# Side-chain swaps in a nanobody against a Hyphomicrobiales monooxygenase

A lone tryptophan sat on a strand in the site that this nanobody covered, alongside a helical stretch of mixed charged and hydrophobic residues. The target was an antibiotic biosynthesis monooxygenase from Hyphomicrobiales. All structures and changes in binding described here were computed, not measured.

Target sequence: MIVSLIATLMAHPETREELFRLLVDQVGPTRAEHGCIDYNLHIDASDPCVFVFYENWESQADLDAHMKMPHLEPLLSQIDRLLAKPIEMWRLQPAELAATG

Starting nanobody: EVQLVESGGGVVQPGGSLRLSCAASGFTSSLDRMYWYRQAAGIERELIASITDDGSTNYADSVKGRFTISRDNSENTMYLQMNSLRAEDTGLYYCVKLYLAPVSPGFDPVKTHWGQGTLVTVSS

Computed backbone of the complex, before any changes:
Amino acid sequence: MIVSLIATLMAHPETREELFRLLVDQVGPTRAEHGCIDYNLHIDASDPCVFVFYENWESQADLDAHMKMPHLEPLLSQIDRLLAKPIEMWRLQPAELAATG
Amino acid sequence: EVQLVESGGGVVQPGGSLRLSCAASGFTSSLDRMYWYRQAAGIERELIASITDDGSTNYADSVKGRFTISRDNSENTMYLQMNSLRAEDTGLYYCVKLYLAPVSPGFDPVKTHWGQGTLVTVSS
């Protein structure tokens, strides 16, 4: 079953540029991972410190493997310094599928 | 409840060795990255080593070649082997773990949990 999610990251003003660079650098390697369907980075239209990934993965196992990848270490090892709050990850399901139940 | 319990700190002479342990309990997430941080008096916390559940490691330049991080997944325990200790290694050593913390169905913030710390003193 395809796994869809939104991951939201909020920088401090003083760490914003460093975070942005790290997030951009993750896009290529992540898109090359097994099972990555979409890995799209966005900036909030109103708050330049807020970044959003929209992601689709072929399976939960593929997403779990992604969370272990070495190319995430530059971000994850510094997460407390770079972010104003915890990364928020929202798992999504198609609304029409939920309505048919 | 999630818990991290450090042990193995103590007083040691320069050039000596210590082995720190960190026992983890209550974690059930697929995100599983563990770290050792240290804090000397008057200084910000310093990341010194990291390890993933598959055993990939990284080290701060200040400890490369002297410290070795490892983990035993069957015991949910992380270790830090500290060799060739120096006075500047004195400090409070923290075990730190990143994990997904489910709040409601479908919403899993990434959180950091810190242990209480274990004191290492390197003095002659």

Numbering is sequential along each chain, not by an antibody scheme. In the starting model, the binder's CDR1 and CDR2 loops faced the target between Asp64 and Ser77. CDR3 touched target Leu76, Ile79 and Asp80 and ran along the strand from Ile87 to Arg91. Each variant was made from, and compared with, the best design so far, called the incumbent.

## R33W

R33W, in CDR1, was predicted to weaken binding greatly. Binder Arg33 had hydrogen-bonded to the backbone of target Met67 and Met69, formed a salt bridge with Glu73 and rested against Leu76. The variant could not be placed reliably, perhaps because the rigid indole ring was too bulky.

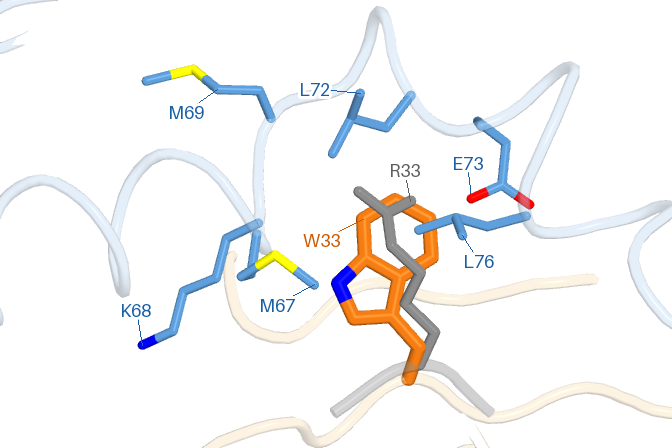
R33W laid onto the earlier pose, with the old side chain gray, the new one orange and target residues, including Met67, Glu73 and Leu76, blue. Dashes in these pictures mark polar contacts in a single prediction; the text goes by what most predictions agree on, which may be fewer bonds.

## T112K

This CDR3 swap was expected to leave binding about the same. Lysine replaced threonine's hydrogen bond to target Asp80 with a salt bridge, while binder Trp114 lost its own hydrogen bond to that aspartate. Gain and loss may have cancelled, and threonine stayed.

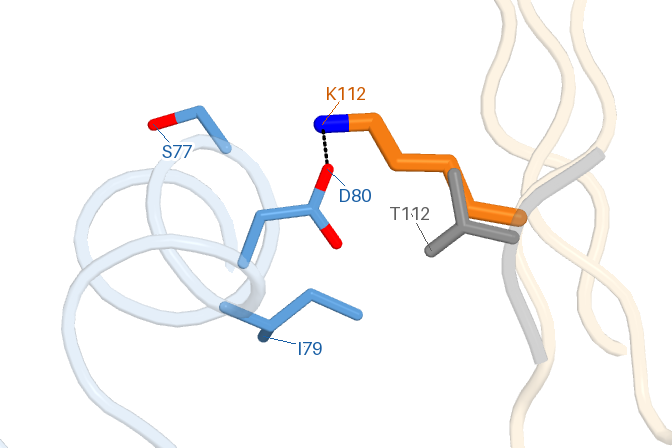
T112K beside target Ser77, Ile79 and Asp80.

## V110L

V110L, also in CDR3, was predicted to strengthen binding, and the variant became the incumbent. Like valine, leucine lay against target Ile87 and shared a backbone hydrogen bond with it. Binder Thr112 gained contact with target Ile79, while binder Ser30 let go of Asp64. The extra carbon plausibly filled this hydrophobic patch better.

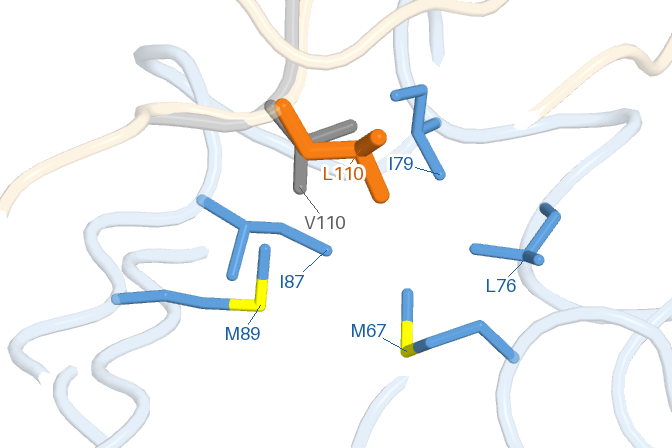
V110L among target Met67, Leu76, Ile79, Ile87 and Met89.

## G106R

Arginine at CDR3 position 106 was expected to hurt. Glycine's backbone hydrogen bond to target Arg91 gave way to contact with Trp90, and the binder also lost links from Tyr35 to Glu73, Leu98 to Ile79 and Lys111 to Pro86. Glycine may have allowed a backbone shape that arginine could not easily adopt.

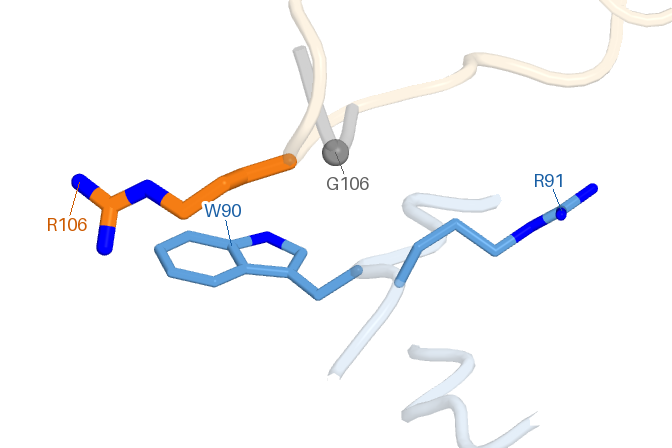
G106R near target Trp90 and Arg91, with the old binder laid onto the new pose.

## F107R

At the next CDR3 position, F107R was predicted to strengthen binding and was carried forward. Phenylalanine had touched target Glu88, Met89 and Trp90, whereas arginine kept only Trp90. Binder Leu31 gained contact with Lys68 and Trp114 with Asp80, but Leu98 left target Ile79, and Asp108 lost its bonds to Met89 and Arg91. A positive charge can interact well with a tryptophan ring, which may have contributed, though the contacts alone did not explain the gain.

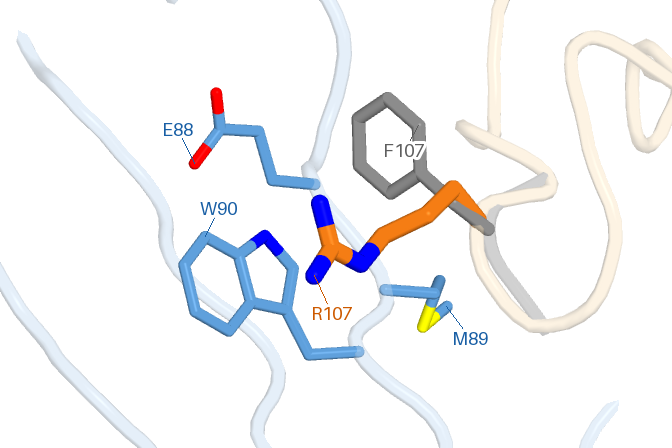
F107R beside target Glu88, Met89 and Trp90.

## R33W on the V110L+F107R background

Repeated on the new incumbent, R33W was again expected to hurt badly. Arginine had by now added target Lys68 to its backbone partners. With tryptophan, no trustworthy arrangement emerged, suggesting that the CDR3 swaps had done nothing to accommodate the ring.

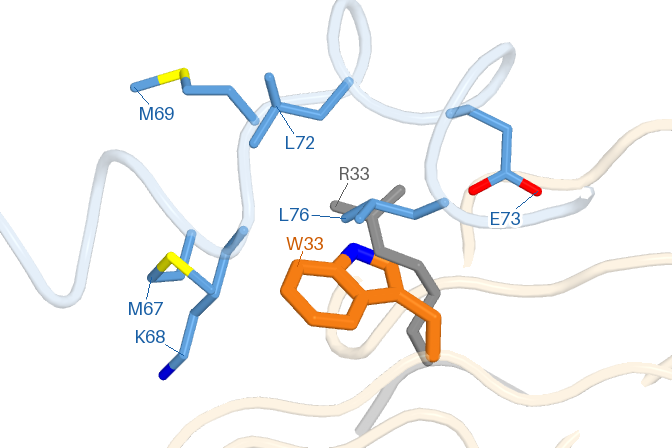
R33W laid onto the earlier pose, near target Met67, Lys68, Met69 and Glu73.

## S56Y

In CDR2, S56Y was predicted to weaken binding. Serine had made no lasting contact, and tyrosine reached target Pro70. Binder Leu98 regained Ile79, while Leu31 lost Lys68. Aromatic rings often sit well on proline, but an added contact did not guarantee improvement, and the cause of the decline was unclear.

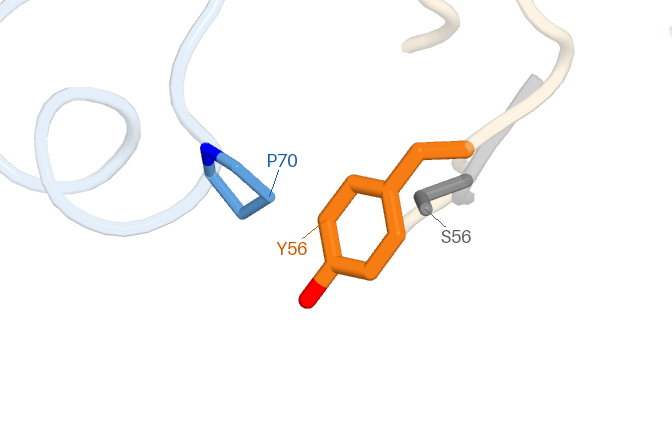
S56Y next to target Pro70.

## L110V

Returning CDR3 position 110 to valine was predicted to weaken binding sharply. In the incumbent, leucine spanned target Met67, Ile87 and Met89, and the shorter side chain left the complex without a dependable model. Valine had been tolerated at the start, so the design may have come to rely more on leucine after F107R.

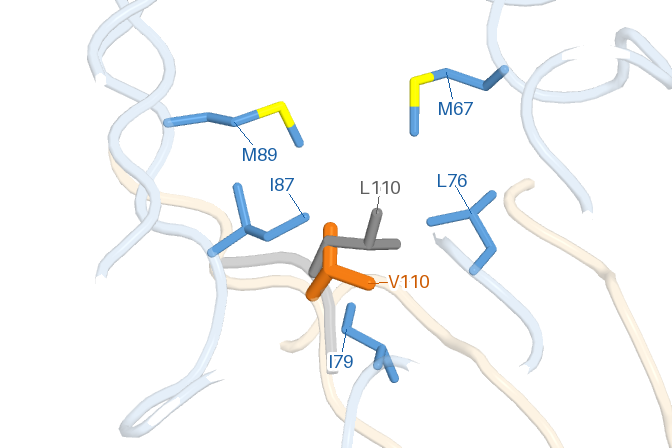
L110V among target Met67, Ile87 and Met89.

## Y35M

The CDR1 swap Y35M was expected to hurt a great deal. Tyrosine had lain across target Glu73 and Ser77, and methionine held only Ser77. Binder Leu47 picked up Ser77, and Thr52 replaced Leu31 against target Lys68. A flexible chain probably covered this helical surface less well than a flat ring.

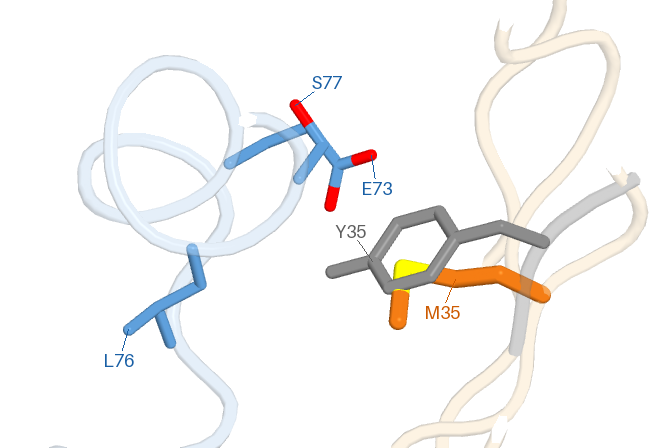
Y35M facing target Glu73, Leu76 and Ser77.

## L31M

Methionine at CDR1 position 31 was predicted to weaken binding. It kept leucine's contact with target Met67 but not with Lys68. Binder Leu110 also lost Met67, although Leu98 regained Ile79. Leucine's branched shape may have helped both loops settle around the same target methionine.

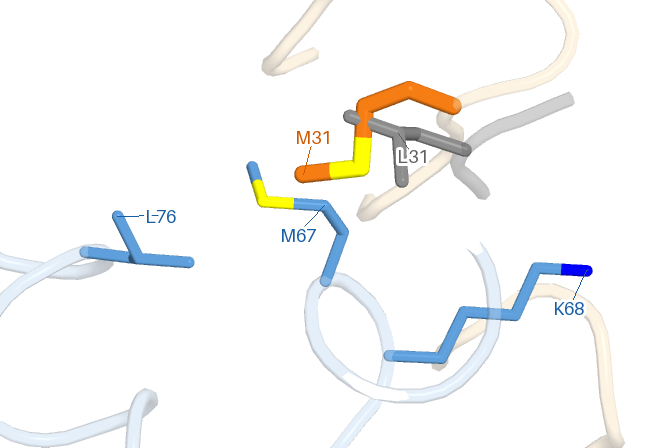
L31M near target Met67, Lys68 and Leu76.

## L98F

L98F, near the base of CDR3, was expected to hurt severely. Leucine had nestled against target Leu76, and the variant had no convincing position on the target. Both side chains are hydrophobic, so the ring's size or shape was the likelier problem.

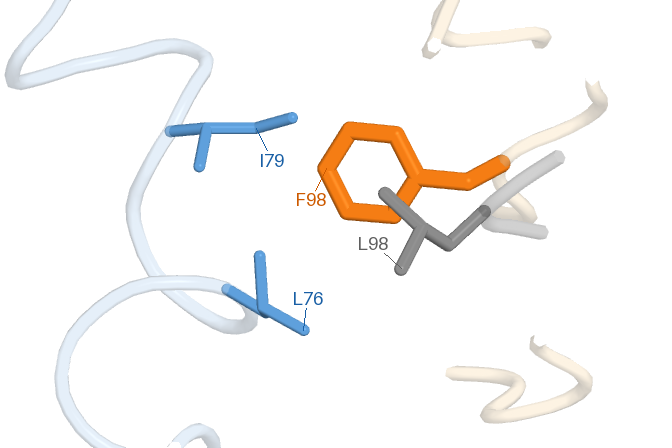
L98F laid onto the earlier pose, beside target Leu76 and Ile79.

## R107S

Shortening CDR3 residue 107 to serine was predicted to weaken binding greatly. Arginine had leaned on target Trp90, whereas serine only grazed it and Met89. Binder Asp108 recovered its backbone bond to Met89, but Leu31, Leu110 and Thr112 lost target Lys68, Met67 and Ile79, respectively. Both phenylalanine and arginine had covered Trp90, which suggested that reach mattered here.

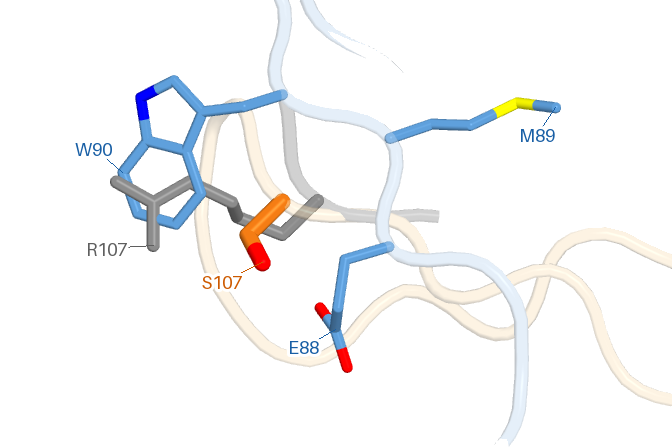
R107S beside target Glu88, Met89 and Trp90.

## L31K

A large loss of binding was predicted for L31K. This CDR1 leucine had touched target Met67 and Lys68, and with lysine the nanobody's placement became uncertain. A positive charge plausibly suited neither the nonpolar methionine nor the like-charged lysine.

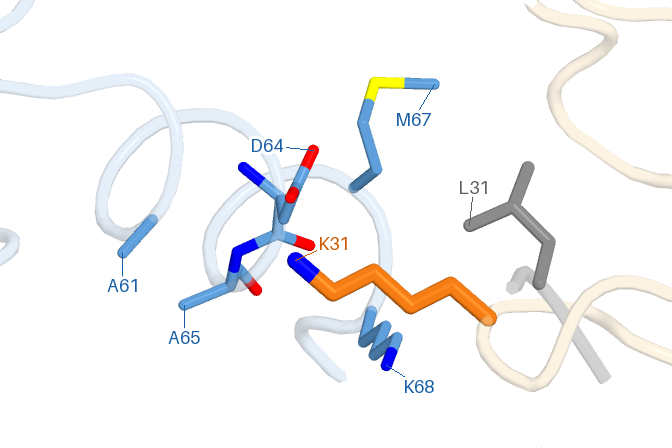
L31K laid onto the earlier pose, near target Asp64, Met67 and Lys68.

## L110F

Phenylalanine at CDR3 position 110 was expected to hurt badly. Leucine had fitted among target Met67, Ile87 and Met89, but the aromatic variant gave no reliable complex to inspect. Together with the valine results, this pointed to a patch that favored leucine's intermediate size.

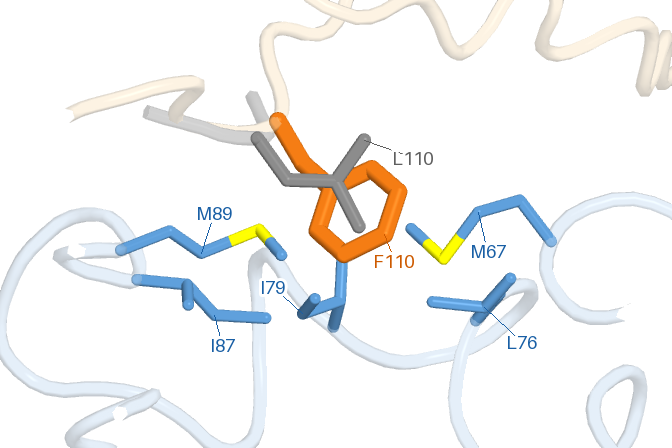
L110F among target Met67, Ile79, Ile87 and Met89.

## R33L

Back in CDR1, R33L was predicted to weaken binding sharply. Leucine rested on target Lys68 but gave up arginine's hydrogen bonds to the backbone, its salt bridge with Glu73 and its contact with Leu76. Binder Thr52 replaced Leu31 and Asp53 against Lys68, and Trp114 no longer lay against Asp80. The lost polar interactions apparently went uncompensated.

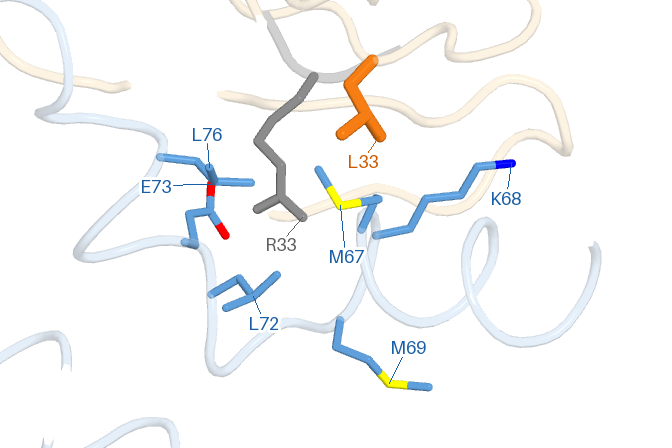
R33L near target Lys68, Glu73 and Leu76.

## R33V

Valine at the same position was expected to make little difference, and the incumbent stayed. It merely brushed target Lys68, so arginine's interactions were again gone. This time, framework Arg45 formed a salt bridge with target Asp80, Leu47 met Glu73 and Thr52 met Lys68, while binder Asp53 and Thr112 lost contact with Lys68 and Asp80. That rearrangement may have compensated, though the contacts did not show why valine allowed it and leucine did not.

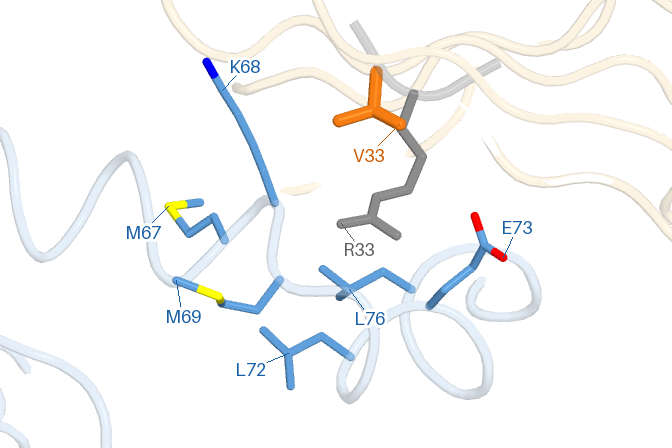
R33V near target Lys68, Glu73 and Leu76.

## P109V

P109V, in CDR3, was expected to help and was kept. Proline had only skimmed target Pro86, Ile87 and Met89. Valine settled against Pro86, and binder Asp108 regained its backbone hydrogen bond to Met89. Valine favors an extended backbone, so it may have let the loop pair more evenly with the target strand.

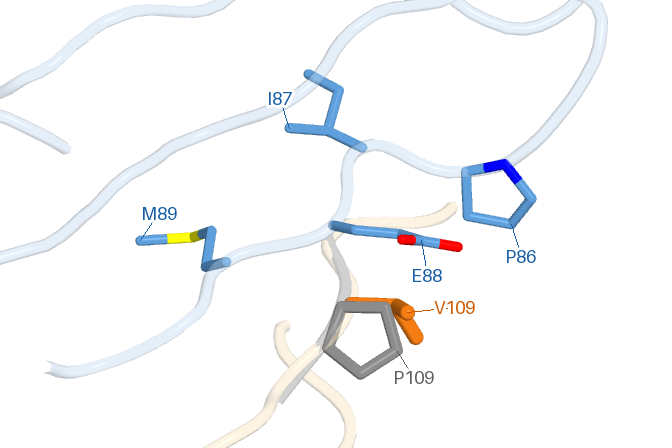
P109V along target Pro86, Ile87, Glu88 and Met89.

## F107R+P109V+V110L

The best design combined these three CDR3 swaps. It was predicted to bind far more strongly than the starting nanobody, and its interface was modelled with confidence.

Final nanobody: EVQLVESGGGVVQPGGSLRLSCAASGFTSSLDRMYWYRQAAGIERELIASITDDGSTNYADSVKGRFTISRDNSENTMYLQMNSLRAEDTGLYYCVKLYLAPVSPGRDVLKTHWGQGTLVTVSS

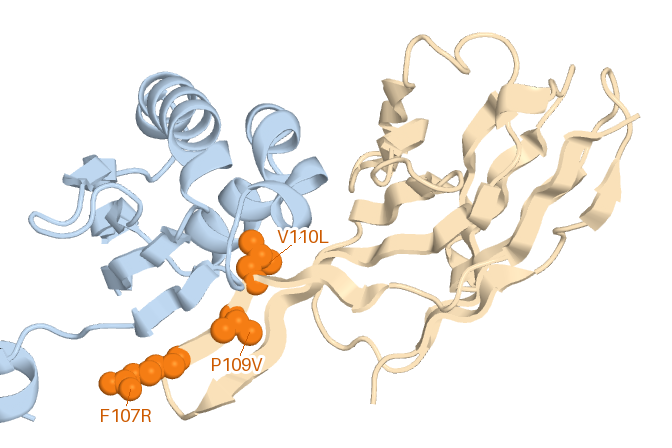
The whole final complex, with the target pale blue, the binder pale orange and the side chains changed by F107R+P109V+V110L as orange spheres.

## What the predictions favored

Along the target strand, the predictions favored a CDR3 held by backbone hydrogen bonds from binder Gly106, Asp108 and Leu110 to Arg91, Met89 and Ile87. Position 107 called for a long side chain against target Trp90, with arginine ahead of phenylalanine. Valine suited position 109 beside Pro86, and leucine suited 110 between Met67 and Ile87.

On the helical side, they favored leucines at binder positions 31 and 98, against target Met67 and Leu76, and tyrosine at 35, across Glu73 and Ser77. Binder Arg33 engaged Glu73 and the nearby backbone, although valine did about as well with different contacts. Binder Thr112 and Trp114 held Asp80, and lysine at 112 brought no advantage.

The swaps to avoid, by these predictions, were aromatic rings at 33, 56, 98 and 110, leucine at 33, methionine at 31 or 35, lysine at 31, arginine at 106, and shortening to serine at 107 or valine at 110.